Designing a minibinder against NrdR

The surface that the binder covers lies mostly on the C-terminal helices of NrdR, a bacterial transcriptional repressor. It offers hydrophobic side chains bordered by charged and polar ones, with a loop from earlier in the chain at one edge.

The target sequence: MRCPKCHNQDTKVVDSRDTNDNKETRRRRECEKCTHRFTTFERVETSNFIVIKKNGTREAYDREKVERGIWKACEKRPVTQEQVKHLIDVLEEQWSSLSKEVSSNQIGEDVMDSLKNLDEVAYIRFASVYRQFKDVESFKKELSKLLER

The starting binder: MSEEVREIVRELRERLEKLKGGREAREKLAAEFFMEVINKYLDLTLKDILEIYDAMEKMLKELD

In silico complex, binder last:
């Protein structure tokens, strides 16, 4: 890490601590040339992968869009805000670690799989919107997944 | 079967009986109605939802 005062490339870490609920590492650094001390923070890069829609168009991943869809499915369900936030955090880590591009189909399937374990009614409601069922057989398929586990 | 579920099933039957059209129209109406139910009746249990689905499937078979 280059010293911000004298631009020397040789700086050393003199202290490290996990901060912000272990989401960041705070490091105290000292320049080996001018002895200037400064602080740096390390964090996992935010989810900035690309979503490929069913029609082939591409858009940046939007956490708020996903979160709103999940909250609608969970309306009046015994599901807490922390449970939903944790569910999304886990999925975002999976998506961002695997590829720079993720299909909207994969996102929808992963959300449904997670909701199935969280609240079965929320799963059905999310599936109804996500798949836009146009016939009774499509509903039968999703309902049978709940009965067969 | 709860009274709420019975009322929902009765409403579906009434809509299907008023519908002018064939099998495809009935299937579309039933799917749309079921989607409306699960998103409108927020207090339904999984058991309730499955009972409504089963009743809907039986009605469609009766009308074929």
């Amino acid at each position: 890490m280059r010293c911000p005062k004298c631009h020397n490339q040789d700086t050393k870490v003199v202290d490290s601590r996990d901060t912000n609920d272990n989401k960041e590492t705070r490091r105290r650094r000292e320049c080996e040339k001018c002895t200037h001390r400064f602080t740096t923070f390390e964090r996992v890069e935010t989810s900035n992968f690309i979503v490929i829609k069913k029609n082939g168009t591409r858009e940046a991943y939007d956490r708020e869009k996903v979160e709103r869809g999940i909250w609608k499915a969970c309306e009046k369900r015994p599901v807490t805000q922390e449970q939903v936030k944790h569910l999304i955090d886990v999925l975002e880590e999976q998506w961002s670690s695997l590829s720079k591009e993720v299909s909207s189909n994969q996102i929808g399937e992963d959300v449904m799989d997670s909701l199935k374990n969280l609240d079965e009614v929320a799963y059905i409601r999310f599936a109804s919107v996500y798949r836009q069922f146009k016939d009774v057989e499509s509903f039968k398929k999703e309902l049978s997944k709940l009965l067969e586990r | 079967m709860s009274e709420e579920v019975r009322e929902i099933v009765r409403e579906l039957r009434e809509r299907l009986e008023k519908l002018k059209g064939g099998r495809e129209a009935r299937e579309k109406l039933a799917a749309e109605f079921f989607m409306e139910v699960i998103n409108k009746y927020l207090d339904l249990t999984l058991k309730d939802i499955l009972e409504i689905y089963d009743a809907m499937e039986k009605m469609l078979k009766e009308l074929d």

All structures and binding effects here are computed, and none has been measured. The binder has 64 residues, so any higher residue number belongs to the target.

At the start, the binder's second helix lies along Ile124, Arg125, Ser128, Asp135 and Phe139. Its third helix covers Glu120, Val121, Val136, Lys140 and Leu143, and the loop between the two reaches Glu75 and Lys76. Each variant is made from the best design so far, the incumbent, and compared with it.

Variant 1. Swapped into the starting design, Glu4 to Arg, Glu27 to Ser, Asn39 to Gln and Tyr53 to Phe are predicted to boost binding. Glu27 only grazes Val136, whereas serine hydrogen-bonds to its backbone. Gln39 preserves the hydrogen bond to Ser128 and also reaches Val129. Phe53 keeps the tyrosine's contacts with Val136, Lys140 and Leu143 and adds Phe139, a largely greasy setting that plausibly suits a ring without a hydroxyl. Position 4, in the first helix, stays off the target. The credit cannot be divided, and all four mutations pass into the new incumbent.

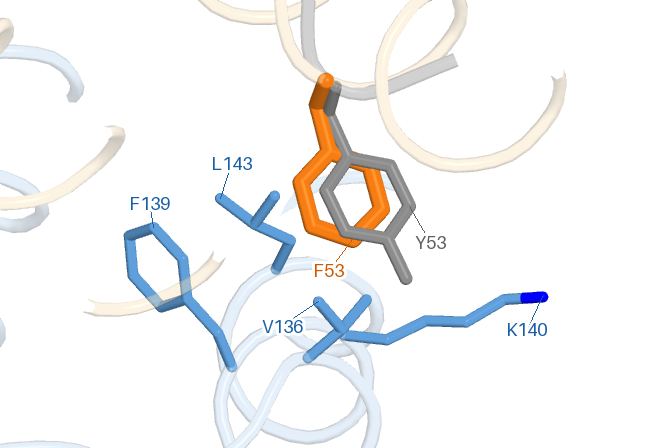
Tyr53 to Phe beside Val136, Phe139, Lys140 and Leu143, with the old side chain gray, the new one orange and the target's residues blue. Here and below, any dashes link polar atoms that lie close in one sampled model; the description keeps to bonds found in a majority of the models.

Variant 2. Should Lys28 to Asn, Met35 to Ile, Gln39 to Phe and Ile49 to Lys be made, recognition of the target is expected to deteriorate sharply. The binder can no longer be placed reliably, so we reason from the old contacts. Phenylalanine cannot replace the hydrogen bond from Gln39 to Ser128, and lysine brings charge to where Ile49 rests on Val121 and Ile124. Either could be costly, though the changes at Met35, which lies against Ser128, Gln132 and Phe133, and at the peripheral Lys28 may contribute. The incumbent stays.

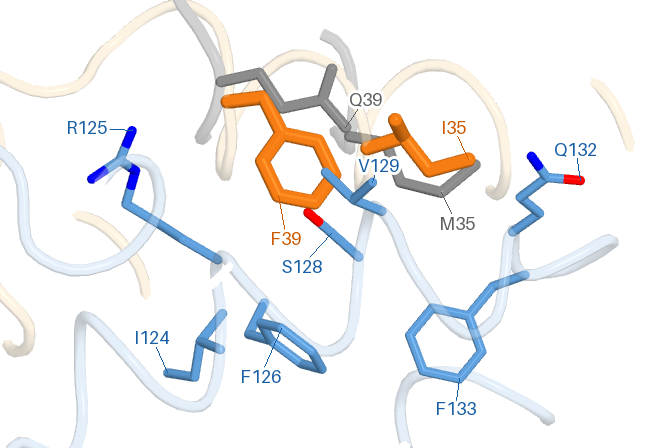
Met35 to Ile and Gln39 to Phe, laid onto the earlier design's pose, near Ser128, Val129, Gln132 and Phe133.

Variant 3. With Phe34 to Tyr and Leu44 to Asp in place, predicted binding falls steeply. Again no dependable complex emerges. Phe34, in the second helix, sits against Phe139, where an added hydroxyl might lack a partner. Leu44, in the loop, only brushes Arg77 and Val121, but a charge there could disturb the binder's own packing. The two effects cannot be separated, and neither mutation is kept.

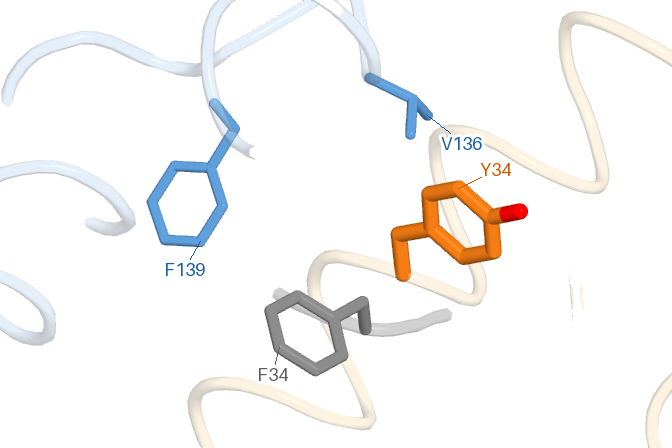
Phe34 to Tyr, with the target's Val136 and Phe139.

Variant 4. With Lys28 to Arg, Met35 to Asn, Leu42 to Phe and Leu46 to Phe in place, the modelled target is engaged worse than by the incumbent. Yet both new rings gain neighbors: Phe42 adds Arg125 to Glu75 and Lys76, and Phe46 extends from Glu120 to Leu146 and Leu147. Asn35 trades the methionine's packing for a hydrogen bond to the Phe133 backbone and contact with Phe139, while position 28 still skims Lys134. The contacts do not explain the decline, a reminder that touching more need not mean fitting better. The variant is dropped.

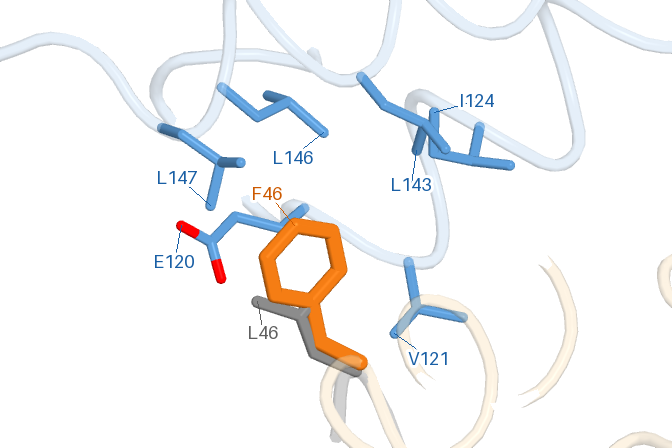
Leu46 to Phe among Glu120, Val121, Ile124, Leu143, Leu146 and Leu147.

Variant 5. Once Lys28 to Glu and Leu42 to Asn are considered, binding is expected to decrease greatly relative to the incumbent. Leu42 lies against Glu75 and Lys76. Asparagine hydrogen-bonds to the former and still touches the latter, but it offers less nonpolar surface, and an exposed hydrogen bond competes with water. That may explain the loss, although the charge reversal at position 28, still at the fringe of Lys134, cannot be excluded. Both mutations are discarded.

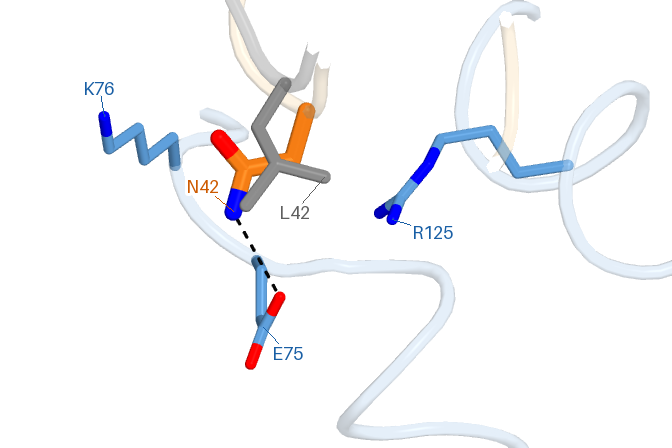
Leu42 to Asn beside Glu75, Lys76 and Arg125.

Variant 6. In the variant combining Leu42 to Phe, Leu44 to Arg, Phe53 to Pro and Leu60 to Gln, the computed association is much weaker than in the incumbent. Its position on the target is uncertain. Proline is the natural suspect, since it removes the ring seated among Val136, Phe139, Lys140 and Leu143 and tends to break a helix. Glutamine also makes the contact of position 60 with Val136 more polar, and the two loop mutations may add to the cost. Nothing is carried forward.

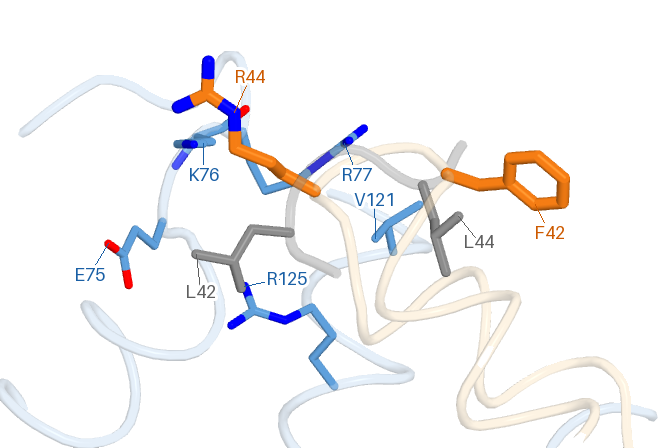
Leu42 to Phe and Leu44 to Arg, laid onto the earlier design's pose, near Glu75, Lys76, Arg77, Val121 and Arg125.

Variant 7. Swapped into the incumbent, Asp54 to Ala does not appreciably alter predicted binding. Neither side chain at this third-helix position makes lasting contact with the target, so its charge appears dispensable. The binder's Tyr41 and Leu42 pick up backbone hydrogen bonds with Arg125, without evident benefit. The incumbent retains Asp54.

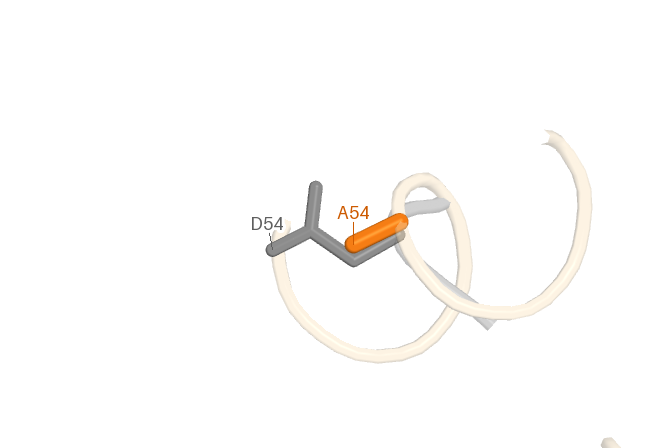
Asp54 to Ala, with no target residue close enough to be drawn.

Variant 8. Should Ile38 to Val and Lys61 to Ala be made, recognition is predicted to improve. Ile38, in the second helix, presses on Ile124, Arg125 and Phe139. The smaller valine makes a backbone hydrogen bond with Arg125, and the binder's Met35 now reaches Phe139. Perhaps trimming the side chain lets the helix settle more comfortably. Position 61 is off the interface before and after, but alanine favors helices and may contribute. Both mutations join the incumbent.

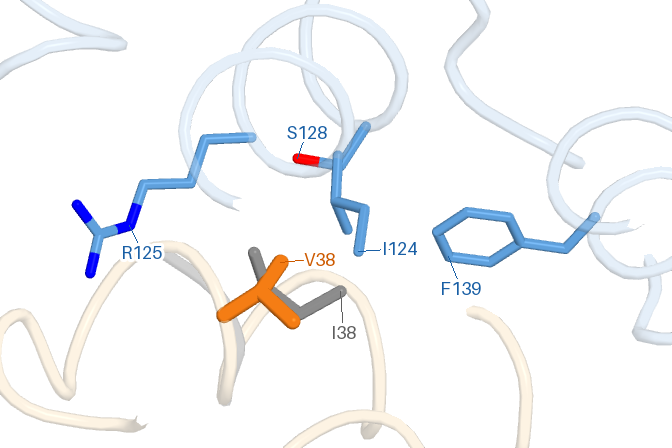
Ile38 to Val beside Ile124, Arg125, Ser128 and Phe139.

Variant 9. With Met35 to Thr in place, predicted binding rises. Methionine spreads across Ser128, Gln132, Phe133 and Phe139, whereas threonine touches only Ser128, and the binder's Ala31 loses contact with Val136. The gain belongs to this one mutation, but the shrinking contacts do not account for it. A compact side chain may simply be easier to accommodate than a long, flexible one. This variant becomes the incumbent.

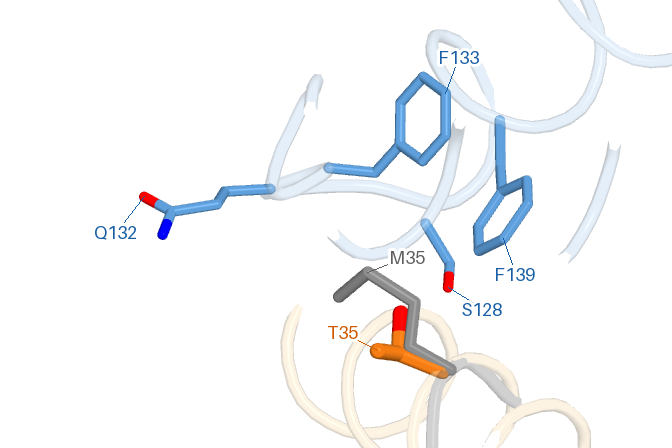
Met35 to Thr near Ser128, Gln132, Phe133 and Phe139.

Variant 10. With Val38 to Asp in place, the target is expected to be engaged far worse than by the incumbent. No convincing arrangement of the complex is found. In the incumbent, valine rests on Ile124 while making its backbone hydrogen bond with Arg125. A carboxylate probably pays heavily for shedding water against that hydrophobic neighbor, even with an arginine nearby. Valine stays.

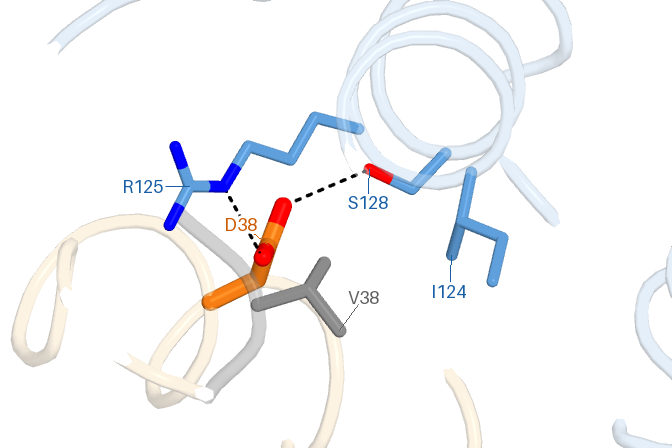
Val38 to Asp beside Ile124, Arg125 and Ser128.

Variant 11. Once Ser27 to Phe is considered, binding is expected to drop well below the incumbent's. Serine hydrogen-bonds to both the Val136 backbone and Glu137, near the start of a target helix. The ring leans on Val136 but can make neither bond. The binder's Thr35 also loses Ser128, while its Leu50 gains Leu143. The site seems to call for a small hydrogen-bonding group, and serine is retained.

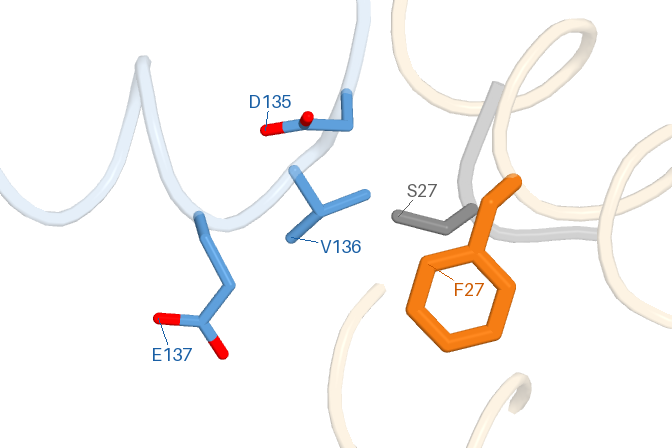
Ser27 to Phe beside Asp135, Val136 and Glu137.

Variant 12. In the Phe34 to Met variant, the modelled interaction is about as strong as in the incumbent. Methionine keeps Phe139 but gives up Leu143, while the binder's Ala31 gains Phe133 and its Val38 packs against Arg125. Nonpolar character apparently matters more here than an aromatic ring. With no clear gain, Phe34 remains.

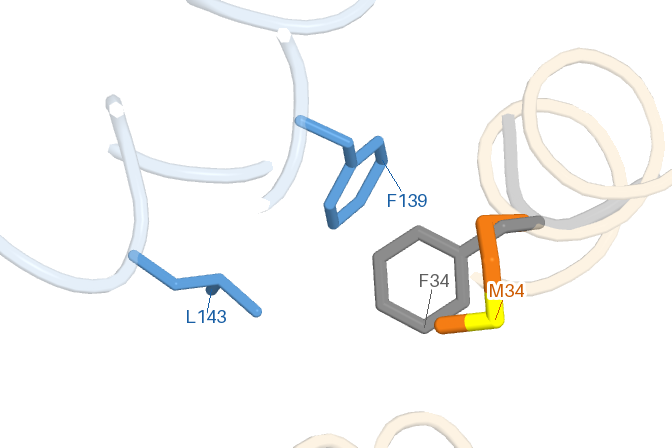
Phe34 to Met, with the target's Phe139 and Leu143.

Variant 13. Swapped into the incumbent, Lys28 to Arg and Asp43 to Glu leave predicted binding essentially unchanged. Arginine brings its positive charge close to Lys134, which the lysine hardly reaches, but any repulsion seems mild at this edge. Neither acid at loop position 43 holds a contact with the target. These conservative mutations are not adopted.

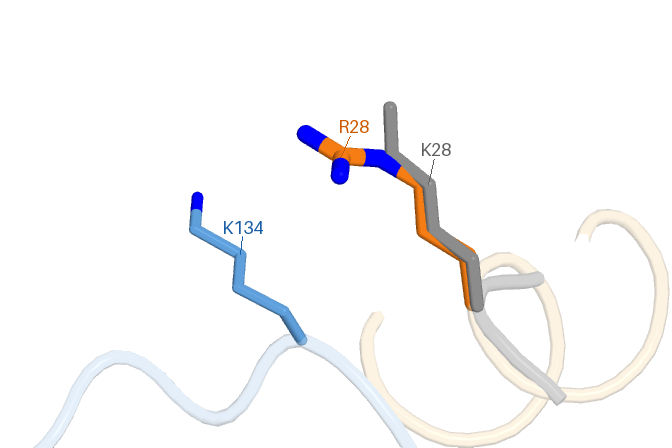
Lys28 to Arg near the target's Lys134.

Variant 14. Should Lys28 to Ile, Gln39 to Ala, Ile49 to Val and Glu57 to Leu be made, predicted recognition deteriorates severely. Alanine loses the hydrogen bond to Ser128, and Leu57 touches Lys140 without the glutamate's salt bridge. Position 49 shifts from Val121 to Ile124, position 28 remains marginal, and the binder's Phe53 exchanges Val136 for Leu147. The lost polar links are plausible causes, though neither is tested alone. The incumbent stands.

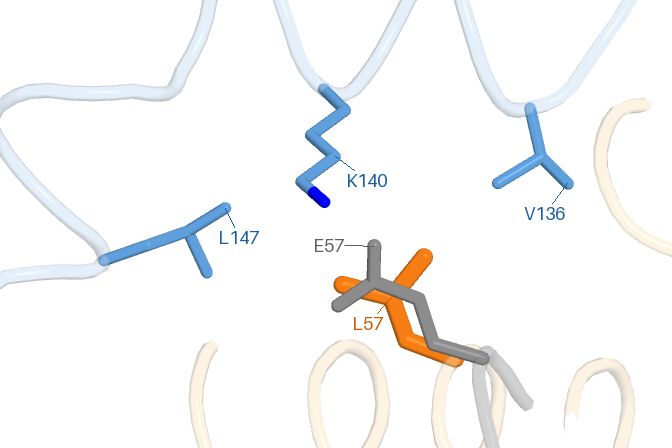
Glu57 to Leu near Val136, Lys140 and Leu147.

Variant 15. With Lys28 to Arg and Phe34 to Met in place, computed binding stays roughly level. Arg28 now lies against Lys134 despite their like charges, and Met34 again holds Phe139 without Leu143. This agrees with variants 12 and 13: the mutations are tolerated together but offer no advantage, so neither is kept.

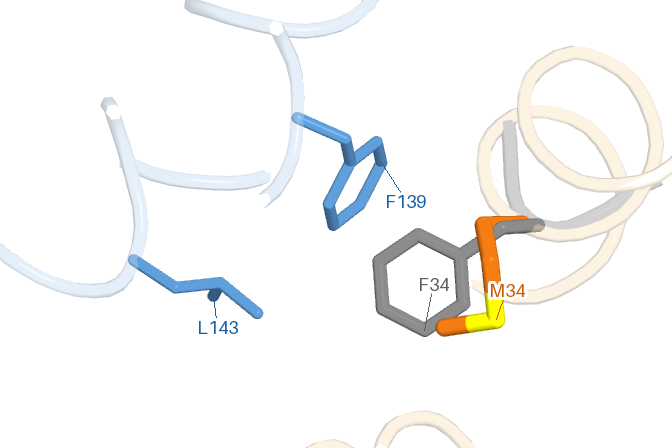
Phe34 to Met in this variant, beside Phe139 and Leu143.

Variant 16. With Leu42 to Lys in place, the target is predicted to be engaged about as well as by the incumbent. Lysine preserves the packing against Glu75, Lys76 and Arg125 and adds a salt bridge to Glu75. Its long hydrocarbon stem may substitute for leucine in a way that the short asparagine of variant 5 cannot. The salt bridge brings no net gain, and leucine stays.

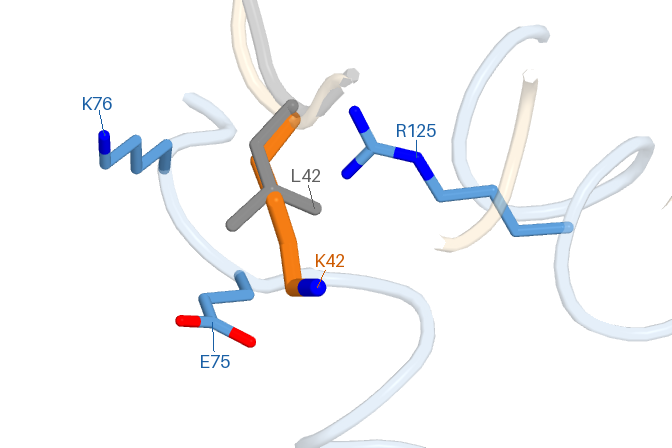
Leu42 to Lys beside Glu75, Lys76 and Arg125.

The best design overall is variant 9, which carries Glu4 to Arg, Glu27 to Ser, Met35 to Thr, Ile38 to Val, Asn39 to Gln, Tyr53 to Phe and Lys61 to Ala. It is predicted to bind far better than the starting design, and its interface is modelled with confidence.

Its sequence: MSERVREIVRELRERLEKLKGGREARSKLAAEFFTEVVQKYLDLTLKDILEIFDAMEKMLAELD

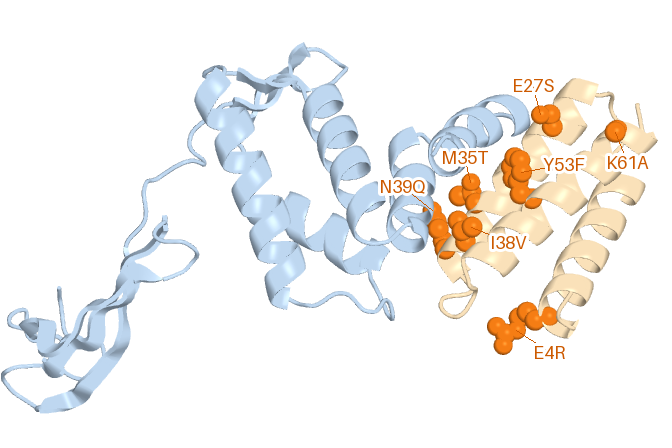
The whole final complex, with the target pale blue, the binder pale orange and the side chains that differ from the start as orange spheres.

What does this target want? The predictions favor a nonpolar center: Phe or Met at binder position 34 against Phe139, and a compact Val38 against Ile124. Phe53 among Val136, Phe139 and Leu143 and Ile49 on Val121 complete it, though these two are tested only alongside other mutations. Position 35 does better with Thr than with Met, and position 42 accepts Leu or Lys against Glu75, Lys76 and Arg125.

Around that center, the predictions favor polar links, most clearly from Ser27 to the Val136 backbone and Glu137, and more tentatively from Gln39 to Ser128 and Glu57 to Lys140. They argue against an acid at position 38 and a bulky hydrophobe at 27 and, from combined mutations only, against proline at 53, charge at 49 and a short polar side chain at 42. Adding contacts for their own sake is no dependable route to better predicted binding.